User: A glycine, with no side chain to cover it, sits in a helix at this site on ParE, a plasmid stabilization system protein from Flavobacterium. How does my 83-residue minibinder meet that surface?

Target: MVFKVFLLPLAKKEINESIDFYESKRKGLGKEFLIHLTSYIKILKVYPHICAIKKLPHYRELPLKKFPFVIIFEISQNEVIVHSVFHTSRNSHKKP

Starting binder: MSEREHRRILEEALEVAEEALRAARRGGRRRRRSRRLRRRFSGFGDDDIDLARLRLRYFLKQAADDPAAQEIVERLQRLLERL

Computed backbone of the complex, before any changes:
Amino acid sequence: MVFKVFLLPLAKKEINESIDFYESKRKGLGKEFLIHLTSYIKILKVYPHICAIKKLPHYRELPLKKFPFVIIFEISQNEVIVHSVFHTSRNSHKKP
Amino acid sequence: MSEREHRRILEEALEVAEEALRAARRGGRRRRRSRRLRRRFSGFGDDDIDLARLRLRYFLKQAADDPAAQEIVERLQRLLERL
């Protein structure tokens, strides 16, 4: 069973900003972030229910191991809807 | 539009971007026979279109500093607009 993953506009914006940020720190680091993130998105395509609901009513979280980010998503039928890729050291009031 | 058609377009665009970056790293007037590398990127085909777009954006930004890559950048942008 494979889920289709959709990135909402906020998530796309956050991902692109993070890629640019890391690339400005060291050439190729933005690529490393994107590759790492992609491996976690692939987990969600196969095992999205492994992440319990963390915020009502529907939000689940999948933290990245190498970067201080969490994927905030929900499951609807055969789809995973990624709302945000959120930097965990930022103010938690900015979490969607 | 079918997801297979979108994926095929993005895979071709990735191949073009990879060739452009490799040519820029050589610093020479190179081109090539690397069209066959498309087959290796087809194993990347489980990714959805959004992930492919993020990867292409990264490669396009890396190519923006190379004037010799400008035609390829424009070609990639046209391919992405078809999605």
């Amino acid at each position: 069973m494979v889920f289709k993953v959709f990135l909402l506009p906020l998530a796309k914006k956050e991902i692109n900003e993070s890629i640019d940020f890391y690339e400005s720190k060291r050439k190729g680091l933005g690529k490393e972030f994107l590759i790492h993130l992609t491996s976690y998105i692939k987990i969600l395509k196969v095992y999205p229910h492994i992440c319990a609901i963390k915020k009502l009513p529907h939000y689940r979280e999948l933290p990245l191991k190498k970067f201080p980010f969490v994927i905030i998503f929900e499951i609807s039928q055969n789809e995973v809807i990624v709302h945000s890729v959120f930097h965990t050291s930022r103010n938690s009031h900015k979490k969607p | 539009m079918s997801e297979r058609e979108h994926r095929r377009i993005l895979e071709e665009a990735l191949e073009v971007a990879e060739e452009a970056l490799r040519a820029a790293r050589r610093g020479g007037r190179r081109r090539r026979r690397s069209r066959r590398l498309r087959r290796r990127f087809s194993g990347f085909g489980d990714d959805d279109i959004d992930l492919a777009r993020l990867r292409l954006r990264y490669f396009l930004k890396q190519a923006a500093d190379d004037p010799a890559a400008q035609e390829i950048v424009e070609r990639l942008q046209r391919l992405l607009e078809r999605l």

Expert: Every structure and binding effect described here is a computational prediction, not a measurement. The binder's third helix lays Tyr58 against that glycine, target Gly30. Binder Leu51 and Leu54 cover hydrophobic residues, while Asp50 pairs with target Lys12, and Arg57 and Lys61 with target Asp20.

User: After Arg36Glu/Arg40Leu/Leu54Ile, does the binder attach better?

Expert: Yes, it is predicted to attach better, and this variant becomes the current lead. The pose shifts, and binder Tyr58 leaves Gly30. Ile54 keeps leucine's contacts with target Ile15 and Leu34. Neither arginine had a steady partner, whereas Glu36 grazes target Lys31, and Leu40 grazes Lys31 and Leu34. Less positive charge near that lysine may help, but no change can be credited alone.

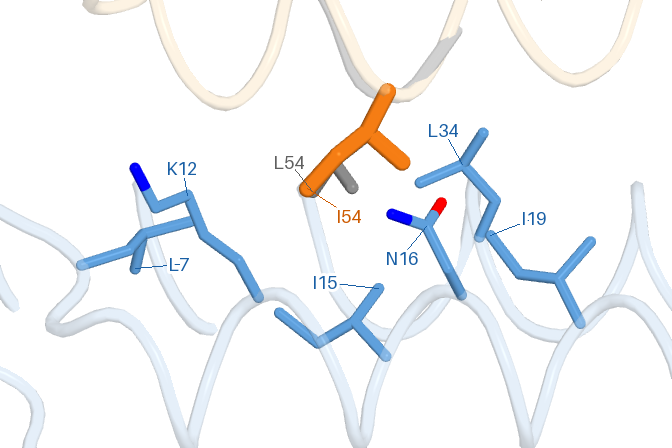
Leu54Ile, with the old side chain gray, the new one orange, and target residues including Ile15 and Leu34 blue. Only one of the repeated predictions is pictured each time, with dashes for its possible hydrogen bonds; only those that persist from model to model count as bonds in the text.

User: If the binder carried Arg33Lys/Arg39Ile/Tyr58Arg, would binding get stronger?

Expert: No, predicted binding would weaken sharply, with no reliable pose. Binder Arg33 lay near the like charge of target Lys27, and Arg39 had no steady partner. Tyr58 rested against target Ile19, Glu23 and Lys31 and hydrogen-bonded to Glu23, so its loss is the likeliest cause.

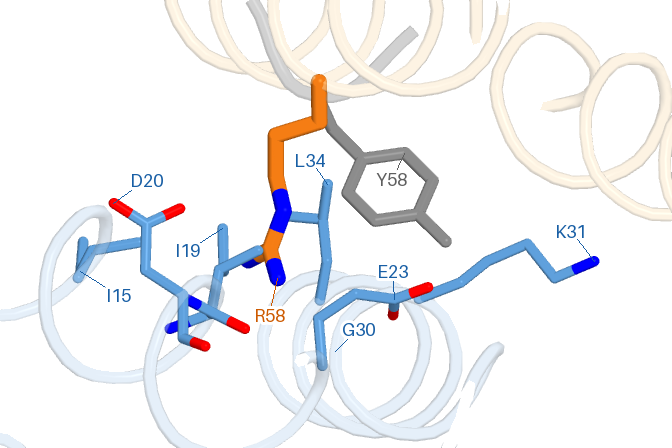
Tyr58Arg overlaid on the earlier pose, near target Ile19, Glu23 and Lys31.

User: Is Leu40Lys/Arg57Met/Tyr58Leu affinity-enhancing, affinity-reducing or neutral?

Expert: Strongly affinity-reducing in the prediction, and no dependable pose emerges. Methionine cannot keep Arg57's salt bridge to target Asp20, leucine lacks Tyr58's ring and hydroxyl, and Lys40 would bring positive charge toward target Lys31. Any of these could contribute.

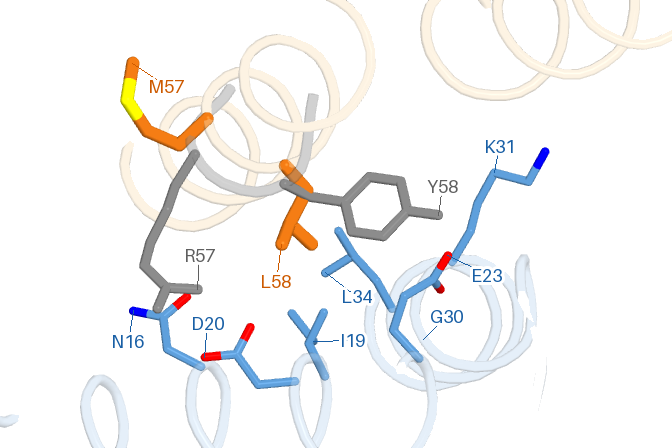
Tyr58Leu and Arg57Met overlaid on the earlier pose, near target Asn16, Ile19, Asp20 and Glu23.

User: Is Ser42Arg something I'd regret ordering?

Expert: Not really; computed binding is about unchanged. Neither side chain at this second-helix position holds on to the target. A salt bridge appears between binder Glu3 and target Lys4, but the current lead stays.

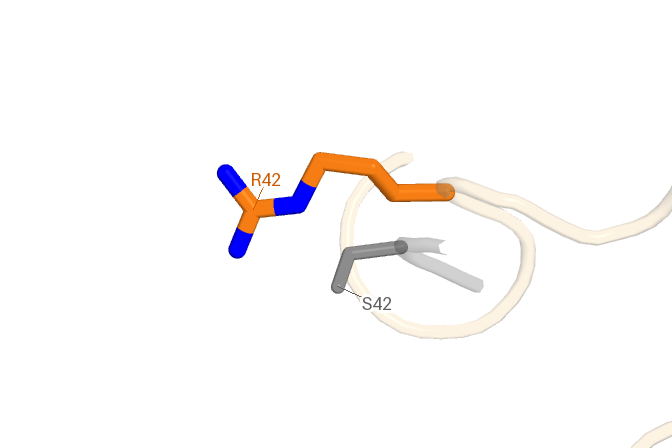
Ser42Arg, with no target residue close enough to draw.

User: Following Arg57Leu, how does the binder compare with the current lead?

Expert: It is predicted to bind worse. Arginine lay against target Asn16 and paired with Asp20, while the shorter, uncharged leucine engages neither. This polar patch seems to want a long, positive partner, and the bridge from binder Glu3 to target Lys4, which appears again, does not compensate.

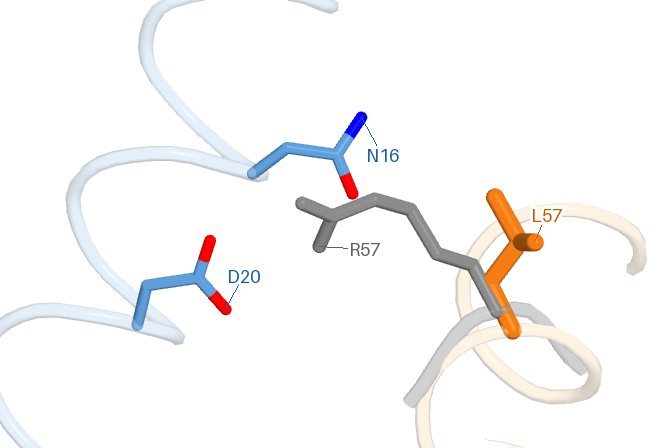
Arg57Leu beside target Asn16 and Asp20.

User: Does the binder attach better after Arg55Leu?

Expert: Yes, far better by prediction, and this variant becomes the current lead. Both side chains touch target Leu34, but the pose shifts and adds packing elsewhere: binder Glu36 against target Lys31, Leu40 against Ile35, and Phe44 against Thr38. Leucine probably suits its hydrophobic neighbour better than a charged side chain does, letting the second helix and following loop settle in.

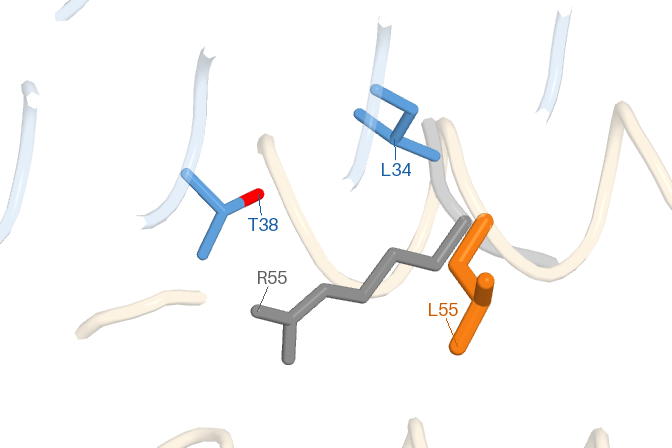
Arg55Leu beside target Leu34 and Thr38.

User: Would Glu3Arg/Arg31Ala/Asp50Glu strengthen binding?

Expert: No, binding is expected to weaken instead. Binder Arg3 turns a salt bridge with target Lys4 into a meeting of like charges. Binder position 31 has no steady contact either way, and Glu50 keeps aspartate's contacts with target Leu7 and Lys12. Repulsion is plausible, but this variant does not isolate it.

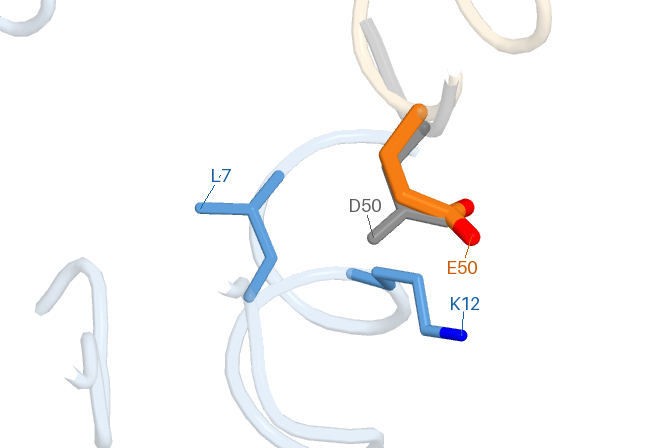
Asp50Glu beside target Leu7 and Lys12.

User: How would you classify Arg29Gly/Lys61Arg/Ala63Val for affinity?

Expert: Neutral, as modelled, so it is not carried forward. Binder positions 29 and 63 make no lasting contact before or after. Arg61 preserves lysine's salt bridge to target Asp20, suggesting that either positive side chain serves.

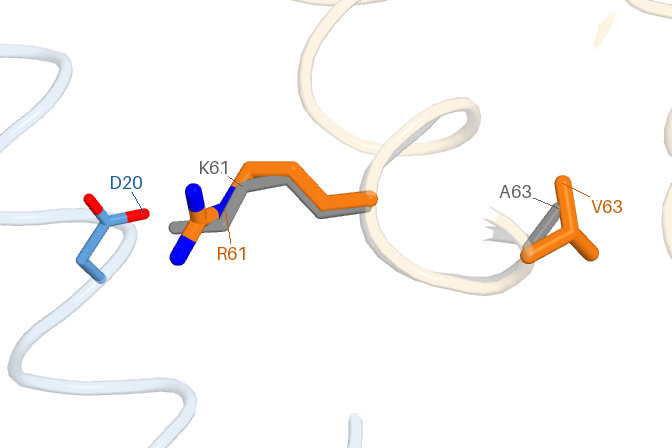
Lys61Arg and Ala63Val, with target Asp20.

User: Would I regret ordering Asp50Glu alone?

Expert: Probably; predicted binding gets much worse. Glutamate still touches target Leu7 and pairs with Lys12, though binder Tyr58 loses target Gly30. The extra methylene may nudge the helix out of place. The contacts explain neither the size of the drop nor why it was milder alongside Glu3Arg/Arg31Ala.

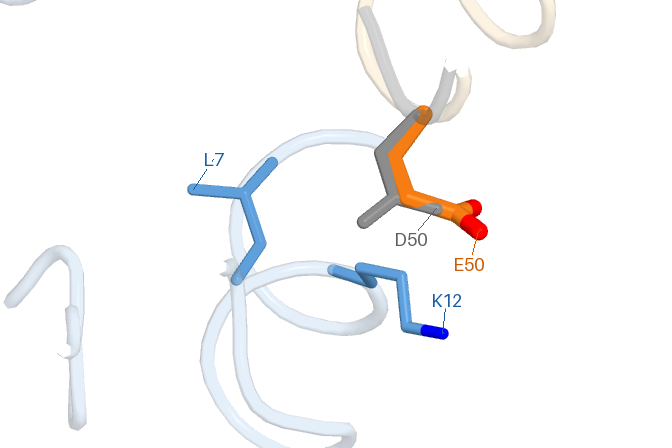
Asp50Glu, with target Leu7 and Lys12.

User: How does Glu36Lys/Asp48Asn/Ile54Met compare with the current lead?

Expert: Its computed binding is far worse. Binder Lys36 gives up the salt bridge to target Lys31, and Asn48 the one to Lys45. Met54 keeps isoleucine's contacts and also reaches target Lys12. Binder Leu40 and Leu51 gain target Thr38, but Asp50 loses Leu7, Tyr58 loses Ile19, and Arg57 loses a hydrogen bond to Asn16. Both lost charge pairing and disturbed packing may matter.

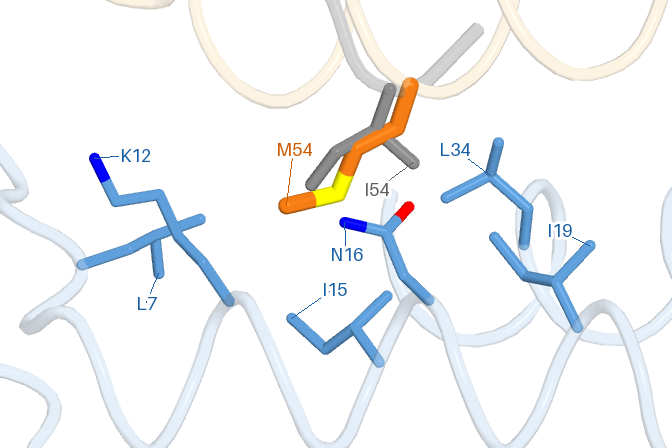
Ile54Met among target Lys12, Ile15 and Leu34.

User: After Arg8Glu, does the binder attach better?

Expert: No, it is predicted to attach about as before. This first-helix position has no steady target partner with either charge. Binder Leu51 slips off target Leu7 at no evident cost, and the current lead stays.

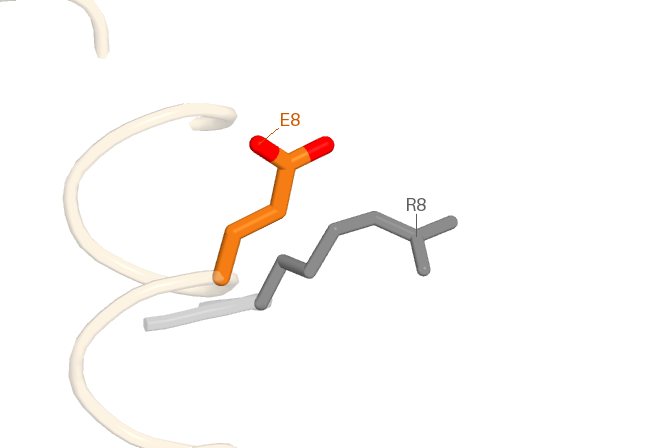
Arg8Glu, with no target residue near enough to show.

User: If the binder carried Glu3His/Gly43Ser/Tyr58Arg, would it bind more strongly?

Expert: No, modelled binding would weaken greatly. Binder Arg58 keeps target Ile19 and pairs with Asp20, but abandons Glu23, Gly30 and Lys31. Nearby, binder Ile54 loses target Leu34 and Arg57 loses Asn16. His3 drops the bridge to target Lys4, while Ser43 only brushes Thr38 and Lys42. The new salt bridge apparently cannot offset these losses.

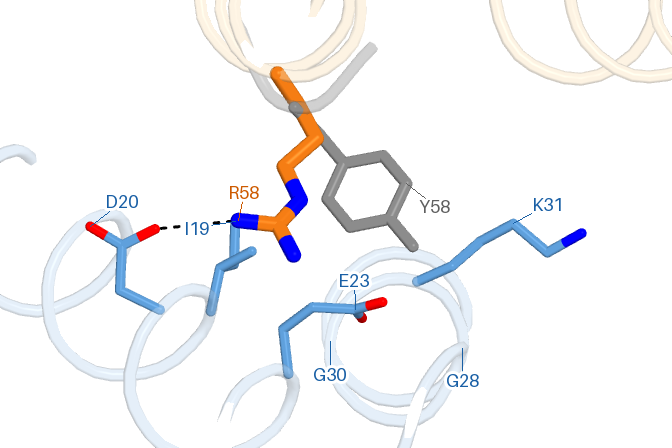
Tyr58Arg among target Ile19, Asp20, Glu23, Gly30 and Lys31.

User: Classify Leu55Ile/Arg57Gln/Phe59Gln by its effect on affinity.

Expert: Predicted to be strongly affinity-reducing. Binder Gln57 loses the bridge to target Asp20 and the hydrogen bond to Asn16, and Gln59 loses a faint touch on Lys31. Ile55 still meets target Leu34, but Ile54 no longer does, and Glu36 stops packing against Lys31. Losing Arg57 probably contributes, given Arg57Leu, though the other changes may add to it.

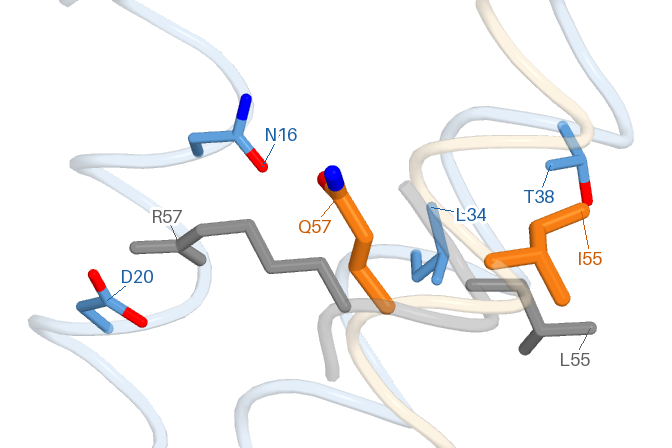
Arg57Gln and Leu55Ile, with target Asn16, Asp20, Leu34 and Thr38.

User: Binding-wise, would I regret Gln62Thr?

Expert: Not really; expected binding is about the same, and the current lead stays. Binder Gln62 only skims target Glu23 and Lys27, so threonine seems to give up little by missing them.

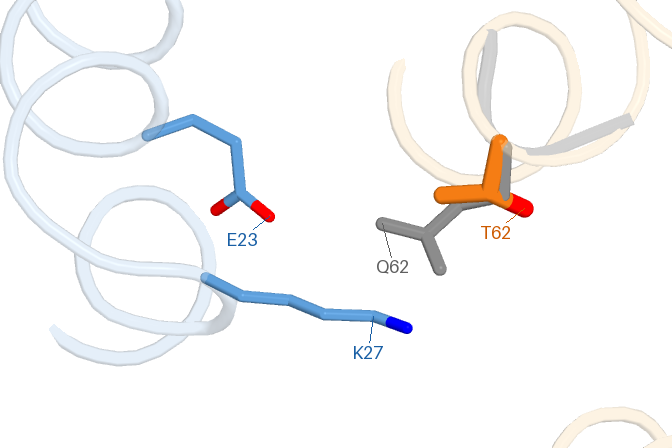
Gln62Thr near target Glu23 and Lys27.

User: Following Tyr58Gln, how does binding compare with the current lead?

Expert: It is predicted to be far worse, and the binder finds no convincing placement. This isolates the tyrosine. Glutamine can hydrogen-bond, but like arginine and leucine it lacks the broad ring that probably fills the space over target Gly30, between Ile19 and Lys31.

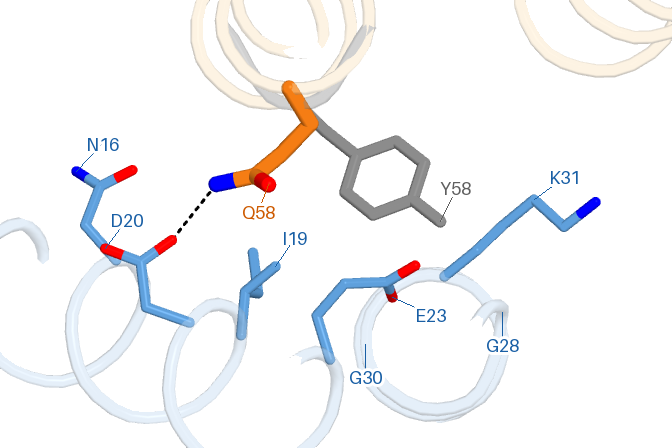
Tyr58Gln, with target Ile19, Glu23, Gly30 and Lys31.

User: Does Asp50Phe make the binder attach better?

Expert: No, it attaches far less well in the prediction, with no trustworthy pose. Aspartate lay against target Leu7 and paired with Lys12, whereas phenylalanine is bulky and uncharged. Since glutamate also fares badly, the position seems to need shortness, and probably negative charge too.

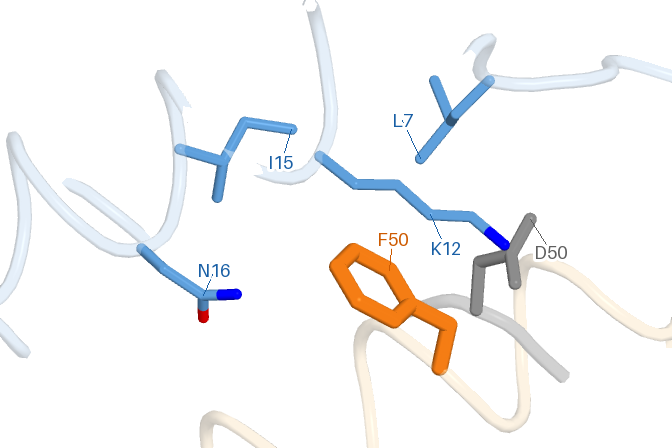
Asp50Phe, with target Leu7, Lys12, Ile15 and Asn16.

User: Would binding get stronger with Glu3Gln/Leu51Ile/Phe59Asp?

Expert: No, computed binding would fall steeply. Binder Gln3 loses the bridge to target Lys4, and Ile51 keeps Leu7 but loses Ile41. Asp59 pairs with target Lys31 while Glu36 lets go of it, and Asp50 loses Leu7. Binder Arg39 and Leu40 gain backbone hydrogen bonds to target Lys42, and Leu40 meets Thr38, apparently without compensating. No single change can be blamed.

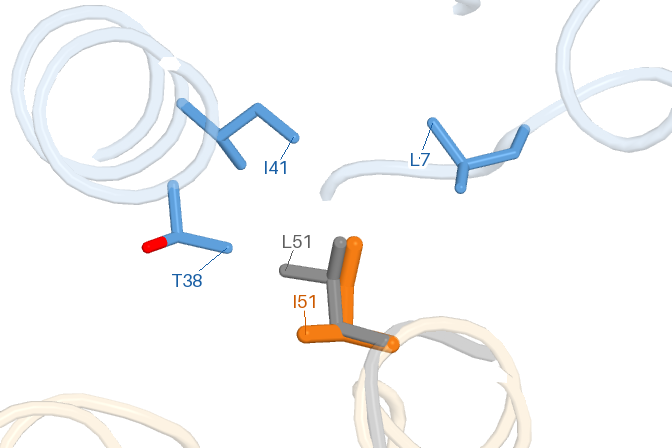
Leu51Ile among target Leu7, Thr38 and Ile41.

User: Which design comes out best overall?

Expert: The one carrying Arg36Glu/Arg40Leu/Leu54Ile/Arg55Leu. It is predicted to bind far better than the start, with a confidently modelled interface.

Final binder: MSEREHRRILEEALEVAEEALRAARRGGRRRRRSRELRRLFSGFGDDDIDLARILLRYFLKQAADDPAAQEIVERLQRLLERL

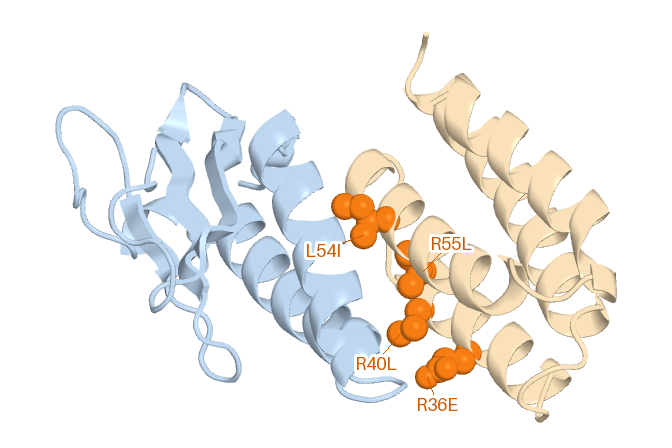
The final complex, with the target pale blue, the binder pale orange, and side chains that differ from the start as orange spheres.

User: What does this target want from a binder?

Expert: The predictions favor a helix with Tyr58 lying over target Gly30 and hydrogen-bonding to Glu23, a short acidic Asp50 at target Lys12, and a long, positive Arg57 at target Asn16 and Asp20, supported by lysine or arginine at 61. They also favor a hydrophobic middle: binder Leu51, Ile54 and Leu55 across target Leu7, Ile15, Leu34 and Ile41, with Leu40 and Phe44 alongside. Around it, acidic binder residues meet target lysines: Glu3 with Lys4, Glu36 with Lys31, and Asp47 and Asp48 with Lys45. None of these outer acids is changed alone, so their individual worth is less certain.

The predictions argue against replacing Tyr58, enlarging Asp50, removing Arg57's charge, keeping arginine at 55, or facing those lysines with positive charge. Binder positions 8, 42 and 62 tolerate the changes tried but gain nothing from them.